# Replacements in a nanobody against dephospho-CoA kinase

This site on bacterial dephospho-CoA kinase poses a problem of mixed chemistry. It is largely helical, with hydrophobic side chains lying among arginines, lysines and glutamates, so a binder has to cover nonpolar surface while accommodating the charges beside it.

Target sequence: MPKIGLTGNFGMGKSTVLRLFRKLGAHTFDCDNIVRNLLKNPGIIQQLSRMLGEEILLRRRGKSMINKKRMAEIIFSHPAKRKAVEKIIHPAVVQQIEAAESELVRKNPCPLIVFEVPLLFEAGLENRFDTIITVFTTRERSSKRLLEKGFTPEEIKNRMRAQMPVYRKKELSDFVIDNSGDLRTTELQVRKIVAALSSC

Starting nanobody: EVQLVESGGGLVQAGGSLRLSCAASGFTIGSYAIYWYRQAPGKEREWVAAINIGGSTYYADSVKGRFTISRDNSKNTVYLQMNSLKPEDTAVYYCNVVDVSFVGPSVQYWGQGTQVTVSS

All structures and effects on binding here come from computation, not experiment. Numbering is sequential along each chain and follows no antibody scheme. Each variant is made from the incumbent, the best design so far.

1. Val103Gly removes a CDR3 side chain that rests on target Ile75 and Val85. Predicted binding goes up, and this variant becomes the incumbent. Gly103 only grazes target Asp32 and Arg36, but binder Phe102 takes over the contacts with Ile75 and Val85. Glycine probably lets the loop seat its larger neighbor there.

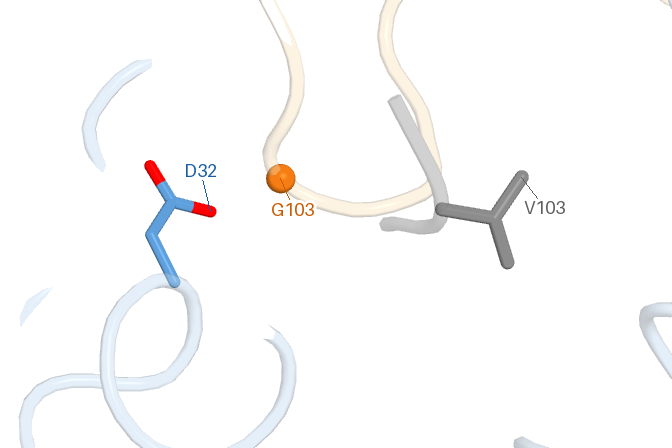
Val103Gly near target Asp32, with the old binder laid onto the new pose, the old side chain gray, the new orange and target residues blue. The close-ups each come from a single predicted structure, whose polar contacts are dashed; the discussion ignores those that don't recur across predictions.

2. Tyr32Glu replaces a CDR1 ring that lies against target Phe76 and Arg82, hydrogen bonding to the former's backbone and to the latter. The replacement greatly weakens modelled binding. No reliable pose emerges, so new contacts cannot be read; presumably a carboxylate cannot supply tyrosine's combination of packing and hydrogen bonding.

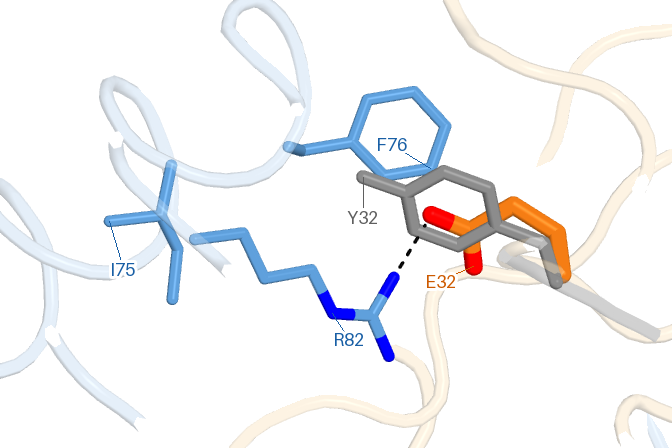
Tyr32Glu with target Ile75, Phe76 and Arg82.

3. Ala33Ile enlarges a CDR1 residue touching target Glu122. In predicted binding the variant is far superior to the incumbent and succeeds it. Ile33 still meets Glu122, while binder Tyr35 and Gln108 gain packing against target Ala162, and Tyr35 hydrogen bonds to the backbone of target Met164. The benefit may come from settling these neighbors.

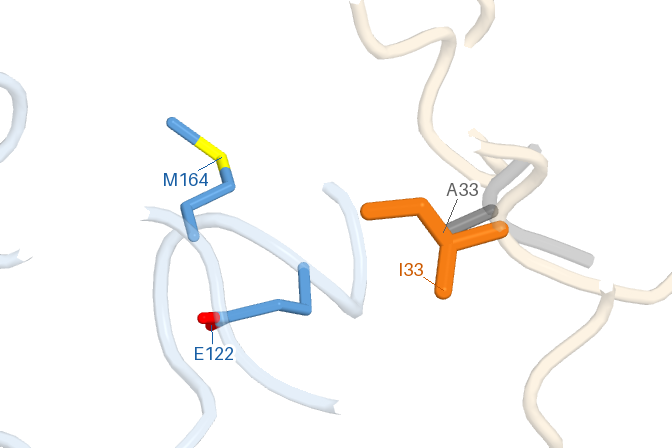
Ala33Ile with target Glu122 and Met164.

4. Ser106Asn changes a CDR3 residue with no persistent target contact. Computed binding improves, and the replacement is carried forward. Asn106 lies against target Ala72, suggesting that the slightly longer side chain reaches helix surface that serine misses.

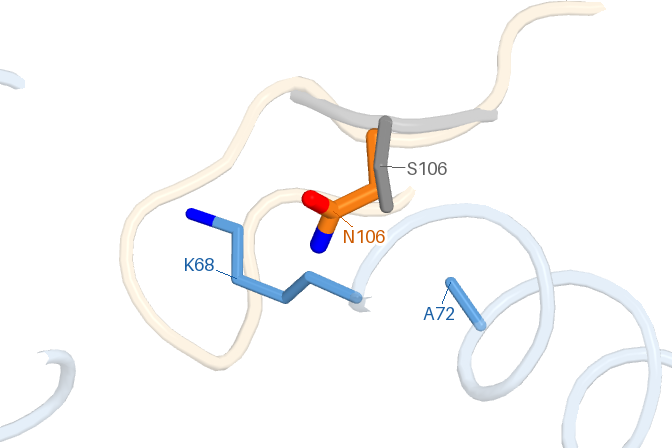
Ser106Asn with target Lys68 and Ala72.

5. Phe102Gly removes the CDR3 ring covering target Ile75, Val85 and Ile89, at a position whose backbone hydrogen bonds to target Lys68. Introducing it is expected to lower binding sharply. Gly102 holds no stable contact, and binder Ser101 loses its hydrogen bond to target Arg82. Leaving the hydrophobic patch uncovered is the likely cost.

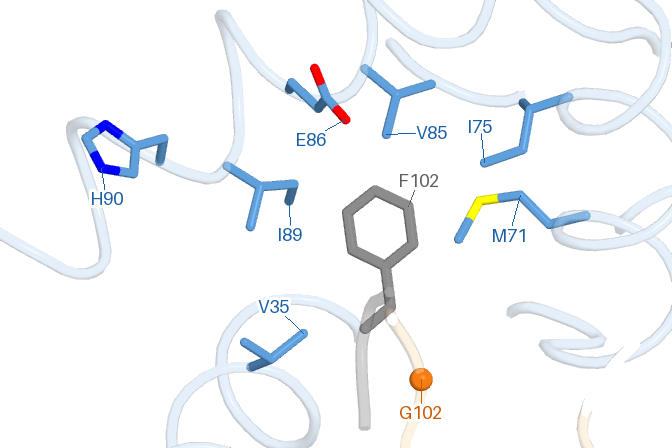
Phe102Gly with target residues including Ile75, Val85 and Ile89.

6. Gly104Leu adds bulk where CDR3 only brushes target Lys68 and Leu119. Predicted binding stays about level, and the incumbent stands. Leu104 meets target Lys68, Met71 and Ala72, but binder Phe102 shifts from target Ile75 and Val85 to Cys31, Val117 and Leu125. Gains and losses may cancel.

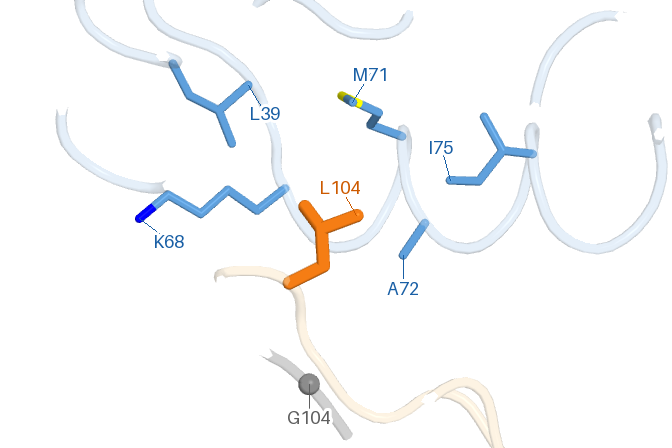
Gly104Leu with target Lys68, Met71 and Ala72, the old binder laid onto the new pose.

7. Ile33Phe puts a ring where the incumbent's isoleucine contacts target Glu122 and Met164. This weakens modelled binding severely. Phe33 keeps only Glu122, and binder Trp47 parts from target Arg168. The space seems to suit a branched aliphatic group, with alanine too small and phenylalanine too large or too flat.

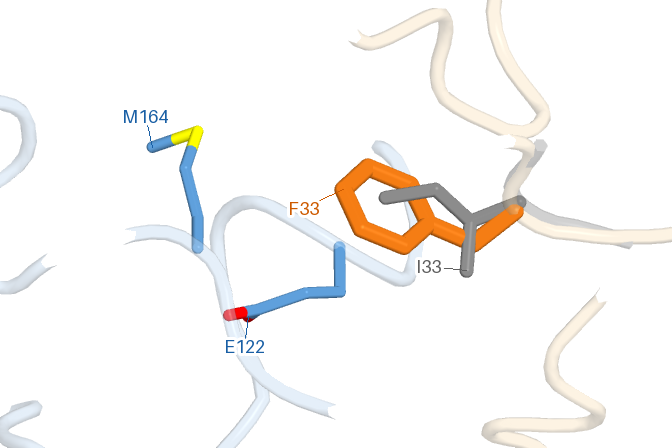
Ile33Phe with target Glu122 and Met164.

8. Phe102Leu exchanges the ring on target Ile75, Val85 and Ile89 for a smaller hydrophobe. The variant is predicted to bind on par with the incumbent, which stays. Leu102 packs against target Val35 and Lys68 and preserves the backbone hydrogen bond to Lys68. Unlike glycine, leucine apparently finds enough alternative packing to compensate.

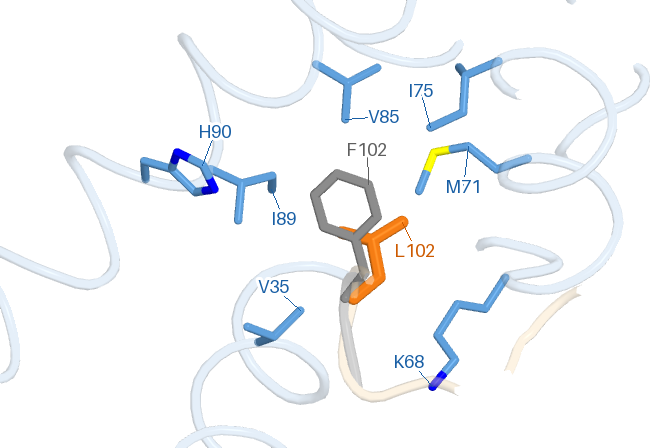
Phe102Leu with target residues including Val35, Lys68 and Ile75.

9. Ser31Glu adds a charge to a CDR1 position that touches target Arg82 and hydrogen bonds to it through the backbone. Computed binding holds, and serine is retained. Glu31 forms a salt bridge with Arg82, but the backbone bond is no longer seen, so the exchange may be roughly even.

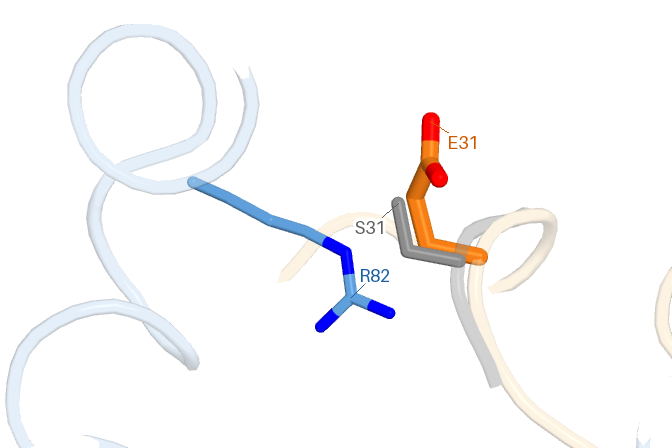
Ser31Glu with target Arg82.

10. Val100Ala trims a CDR3 side chain nestled against target Leu119, Glu122 and Ala123. Introducing it is expected to lower binding. Ala100 reaches only Leu119, and binder Ser31 loses its packing against target Arg82. Valine's branches are probably needed to span this patch.

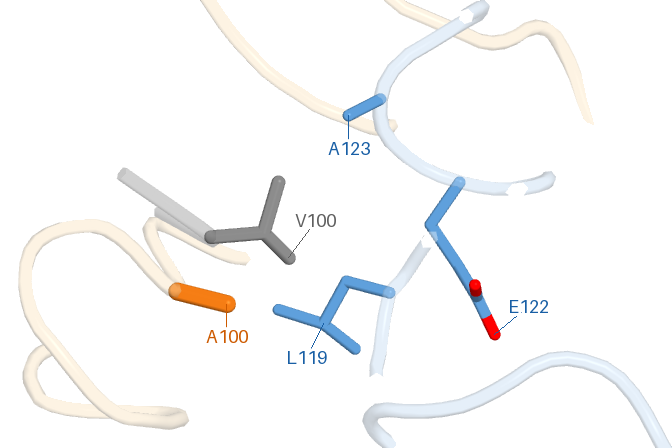
Val100Ala with target Leu119, Glu122 and Ala123.

11. Gly103Val restores the starting residue where the glycine backbone now hydrogen bonds to target Lys68. Predicted binding goes down. Val103 touches target Ala72, but the hydrogen bond disappears and binder Phe102 leaves target Ile75. This supports the inference that glycine helps through loop conformation.

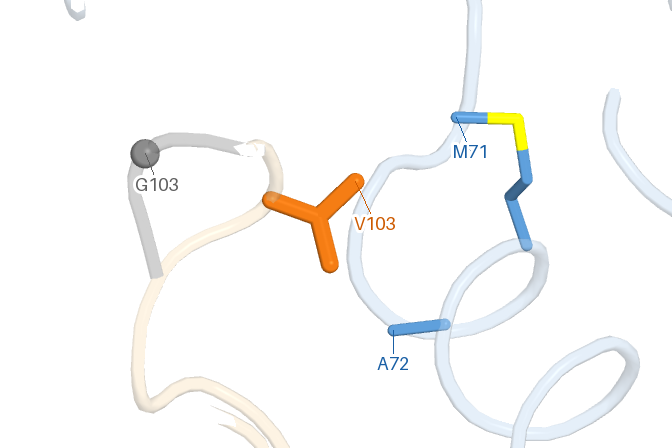
Gly103Val with target Met71 and Ala72, the old binder laid onto the new pose.

12. Gly26Asn alters a CDR1 position that skims target Phe76 and Ser77. It leaves modelled binding essentially as is and is not adopted. Asn26 remains just as peripheral, which may explain the tolerance. Binder Gln108 loses contact with target Ala162 at no evident cost.

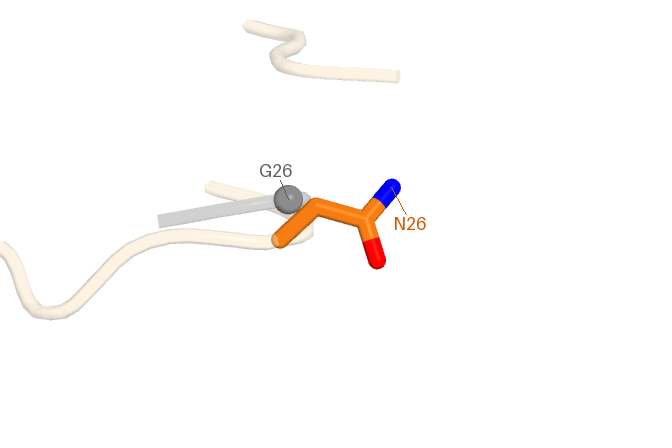
Gly26Asn, with no target residue near enough to draw.

13. Tyr58Ser shortens a CDR2 residue that hydrogen bonds to target Glu126 and lies on Met164 and Leu172. In predicted binding the variant is inferior to the incumbent. Ser58 hardly reaches the target, and binder Tyr59 and Asp61 lose their polar links to target Arg168. A new salt bridge from binder Lys64 to target Glu171 apparently cannot repay these losses.

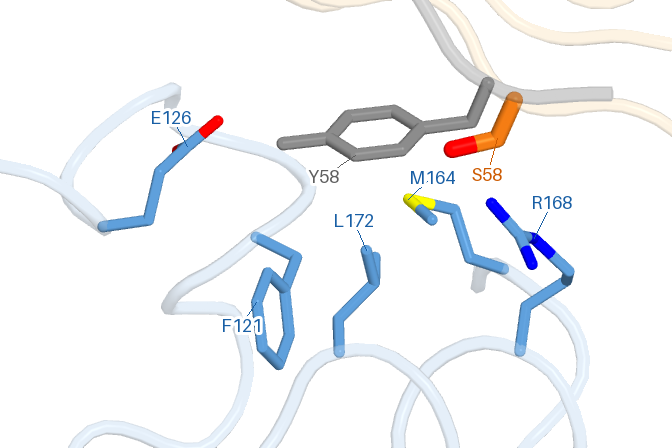
Tyr58Ser with target residues including Glu126, Met164 and Leu172.

14. Phe27Glu substitutes an acid for a CDR1 ring that leans on target Phe76. Computed binding worsens greatly. Glu27 contacts target Pro79 and pairs with Arg82, but binder Val2 loses its packing against Phe76, and binder Tyr32 its hydrogen bond to that residue's backbone. Enclosing Phe76 seems worth more than another salt bridge.

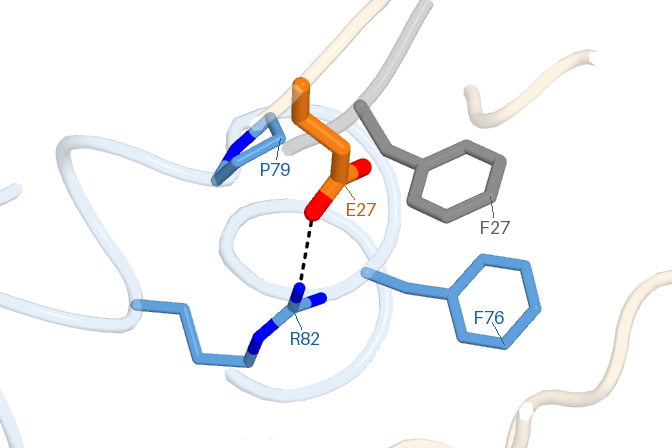
Phe27Glu with target Phe76, Pro79 and Arg82.

15. Thr28Phe enlarges a CDR1 residue in marginal contact with target Phe76 and Pro79. Introducing it is expected to leave binding about intact, and threonine stays. Phe28 merely grazes Pro79, so the ring probably finds little surface to bury.

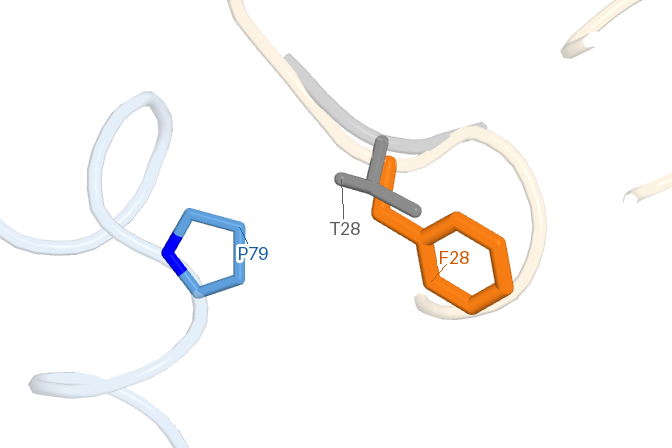
Thr28Phe with target Pro79.

16. Ser101Arg replaces a CDR3 hydroxyl that hydrogen bonds to target Arg82. Predicted binding drops steeply. Arg101 forms a salt bridge with target Glu86 but presses its positive charge against Arg82, which loses its contacts with binder Tyr32 and its salt bridge with binder Asp99. Disruption of this network is the likely cause.

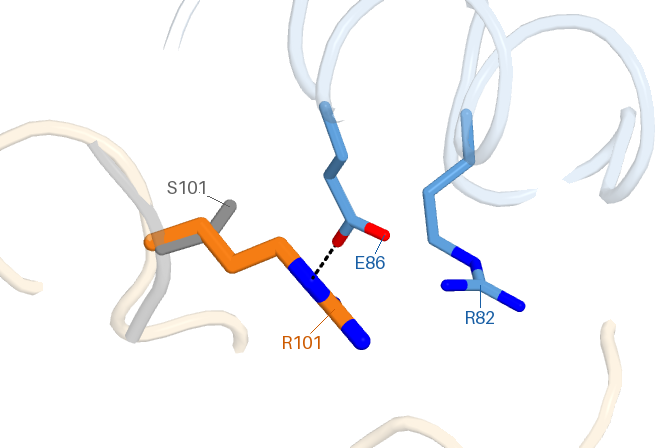
Ser101Arg with target Arg82 and Glu86.

17. Gly104Pro constrains the CDR3 backbone where it lightly touches target Lys68 and Leu119. This leaves modelled binding much as it is, and the incumbent remains. Pro104 meets target Arg159, perhaps offsetting the packing that binder Phe102, Pro105 and Asn106 lose against target Ile89, Ala162 and Ala72, respectively.

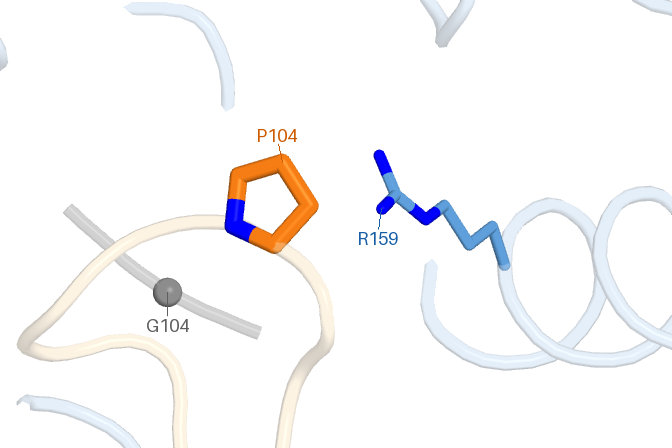
Gly104Pro with target Arg159, the old binder laid onto the new pose.

18. Ser101Asp puts an acid in place of the serine that hydrogen bonds to target Arg82. The variant is predicted to bind less well than the incumbent. Asp101 gains a salt bridge with Arg82 but sits near target Glu86, and binder Pro105, Asn106 and Gln108 lose packing. Between opposite charges, a neutral residue seems best because either sign meets repulsion.

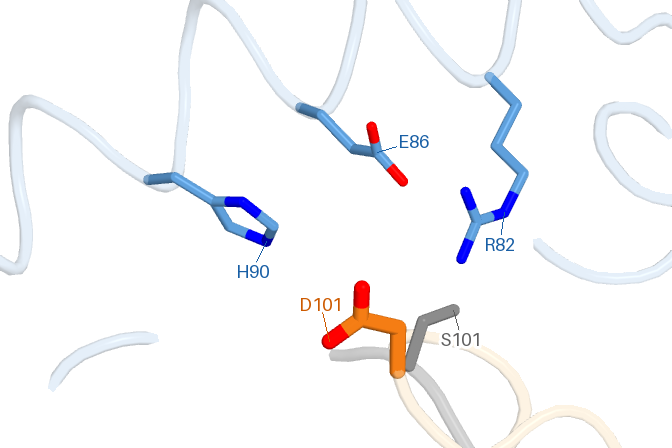
Ser101Asp with target Arg82, Glu86 and His90.

The best design overall is Ala33Ile/Val103Gly/Ser106Asn. Its interface is modelled with confidence, and its predicted binding is far better than that of the starting nanobody.

Final sequence: EVQLVESGGGLVQAGGSLRLSCAASGFTIGSYIIYWYRQAPGKEREWVAAINIGGSTYYADSVKGRFTISRDNSKNTVYLQMNSLKPEDTAVYYCNVVDVSFGGPNVQYWGQGTQVTVSS

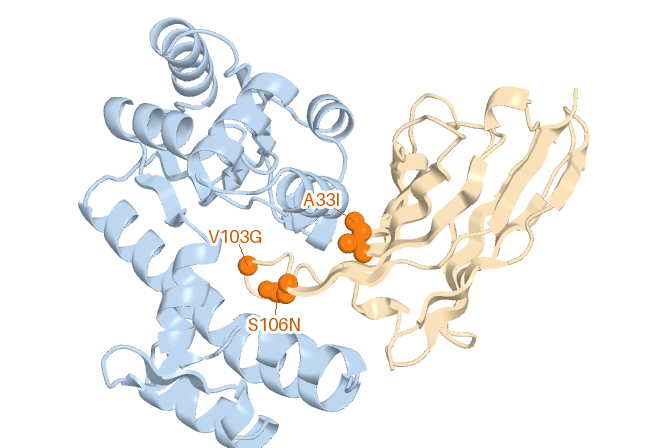
The final complex, with the target pale blue, the binder pale orange and side chains that differ from the start as orange spheres.

The predictions favor a binder that encloses target Phe76, with aromatic rings at binder positions 27 and 32, and that preserves the bonds from binder Tyr32, Asp99 and a small, neutral Ser101 to target Arg82. Around target Glu122 they favor branched aliphatic side chains, binder Ile33 and Val100, while binder Tyr58 supplies the reach to target Glu126, Met164 and Leu172. CDR3 does best with a sizable hydrophobe at 102, either phenylalanine or leucine, glycine at 103 and asparagine at 106.

They disfavor acids at binder positions 27 and 32, either charge at 101, phenylalanine at 33, and cutting 58, 100 or 102 down to a very small residue. The replacements tried at 26, 28, 31 and 104 are tolerated but bring no clear predicted gain. No variant that adds a salt bridge improves computed binding, so fit and loop conformation appear to matter more here than extra charge pairs.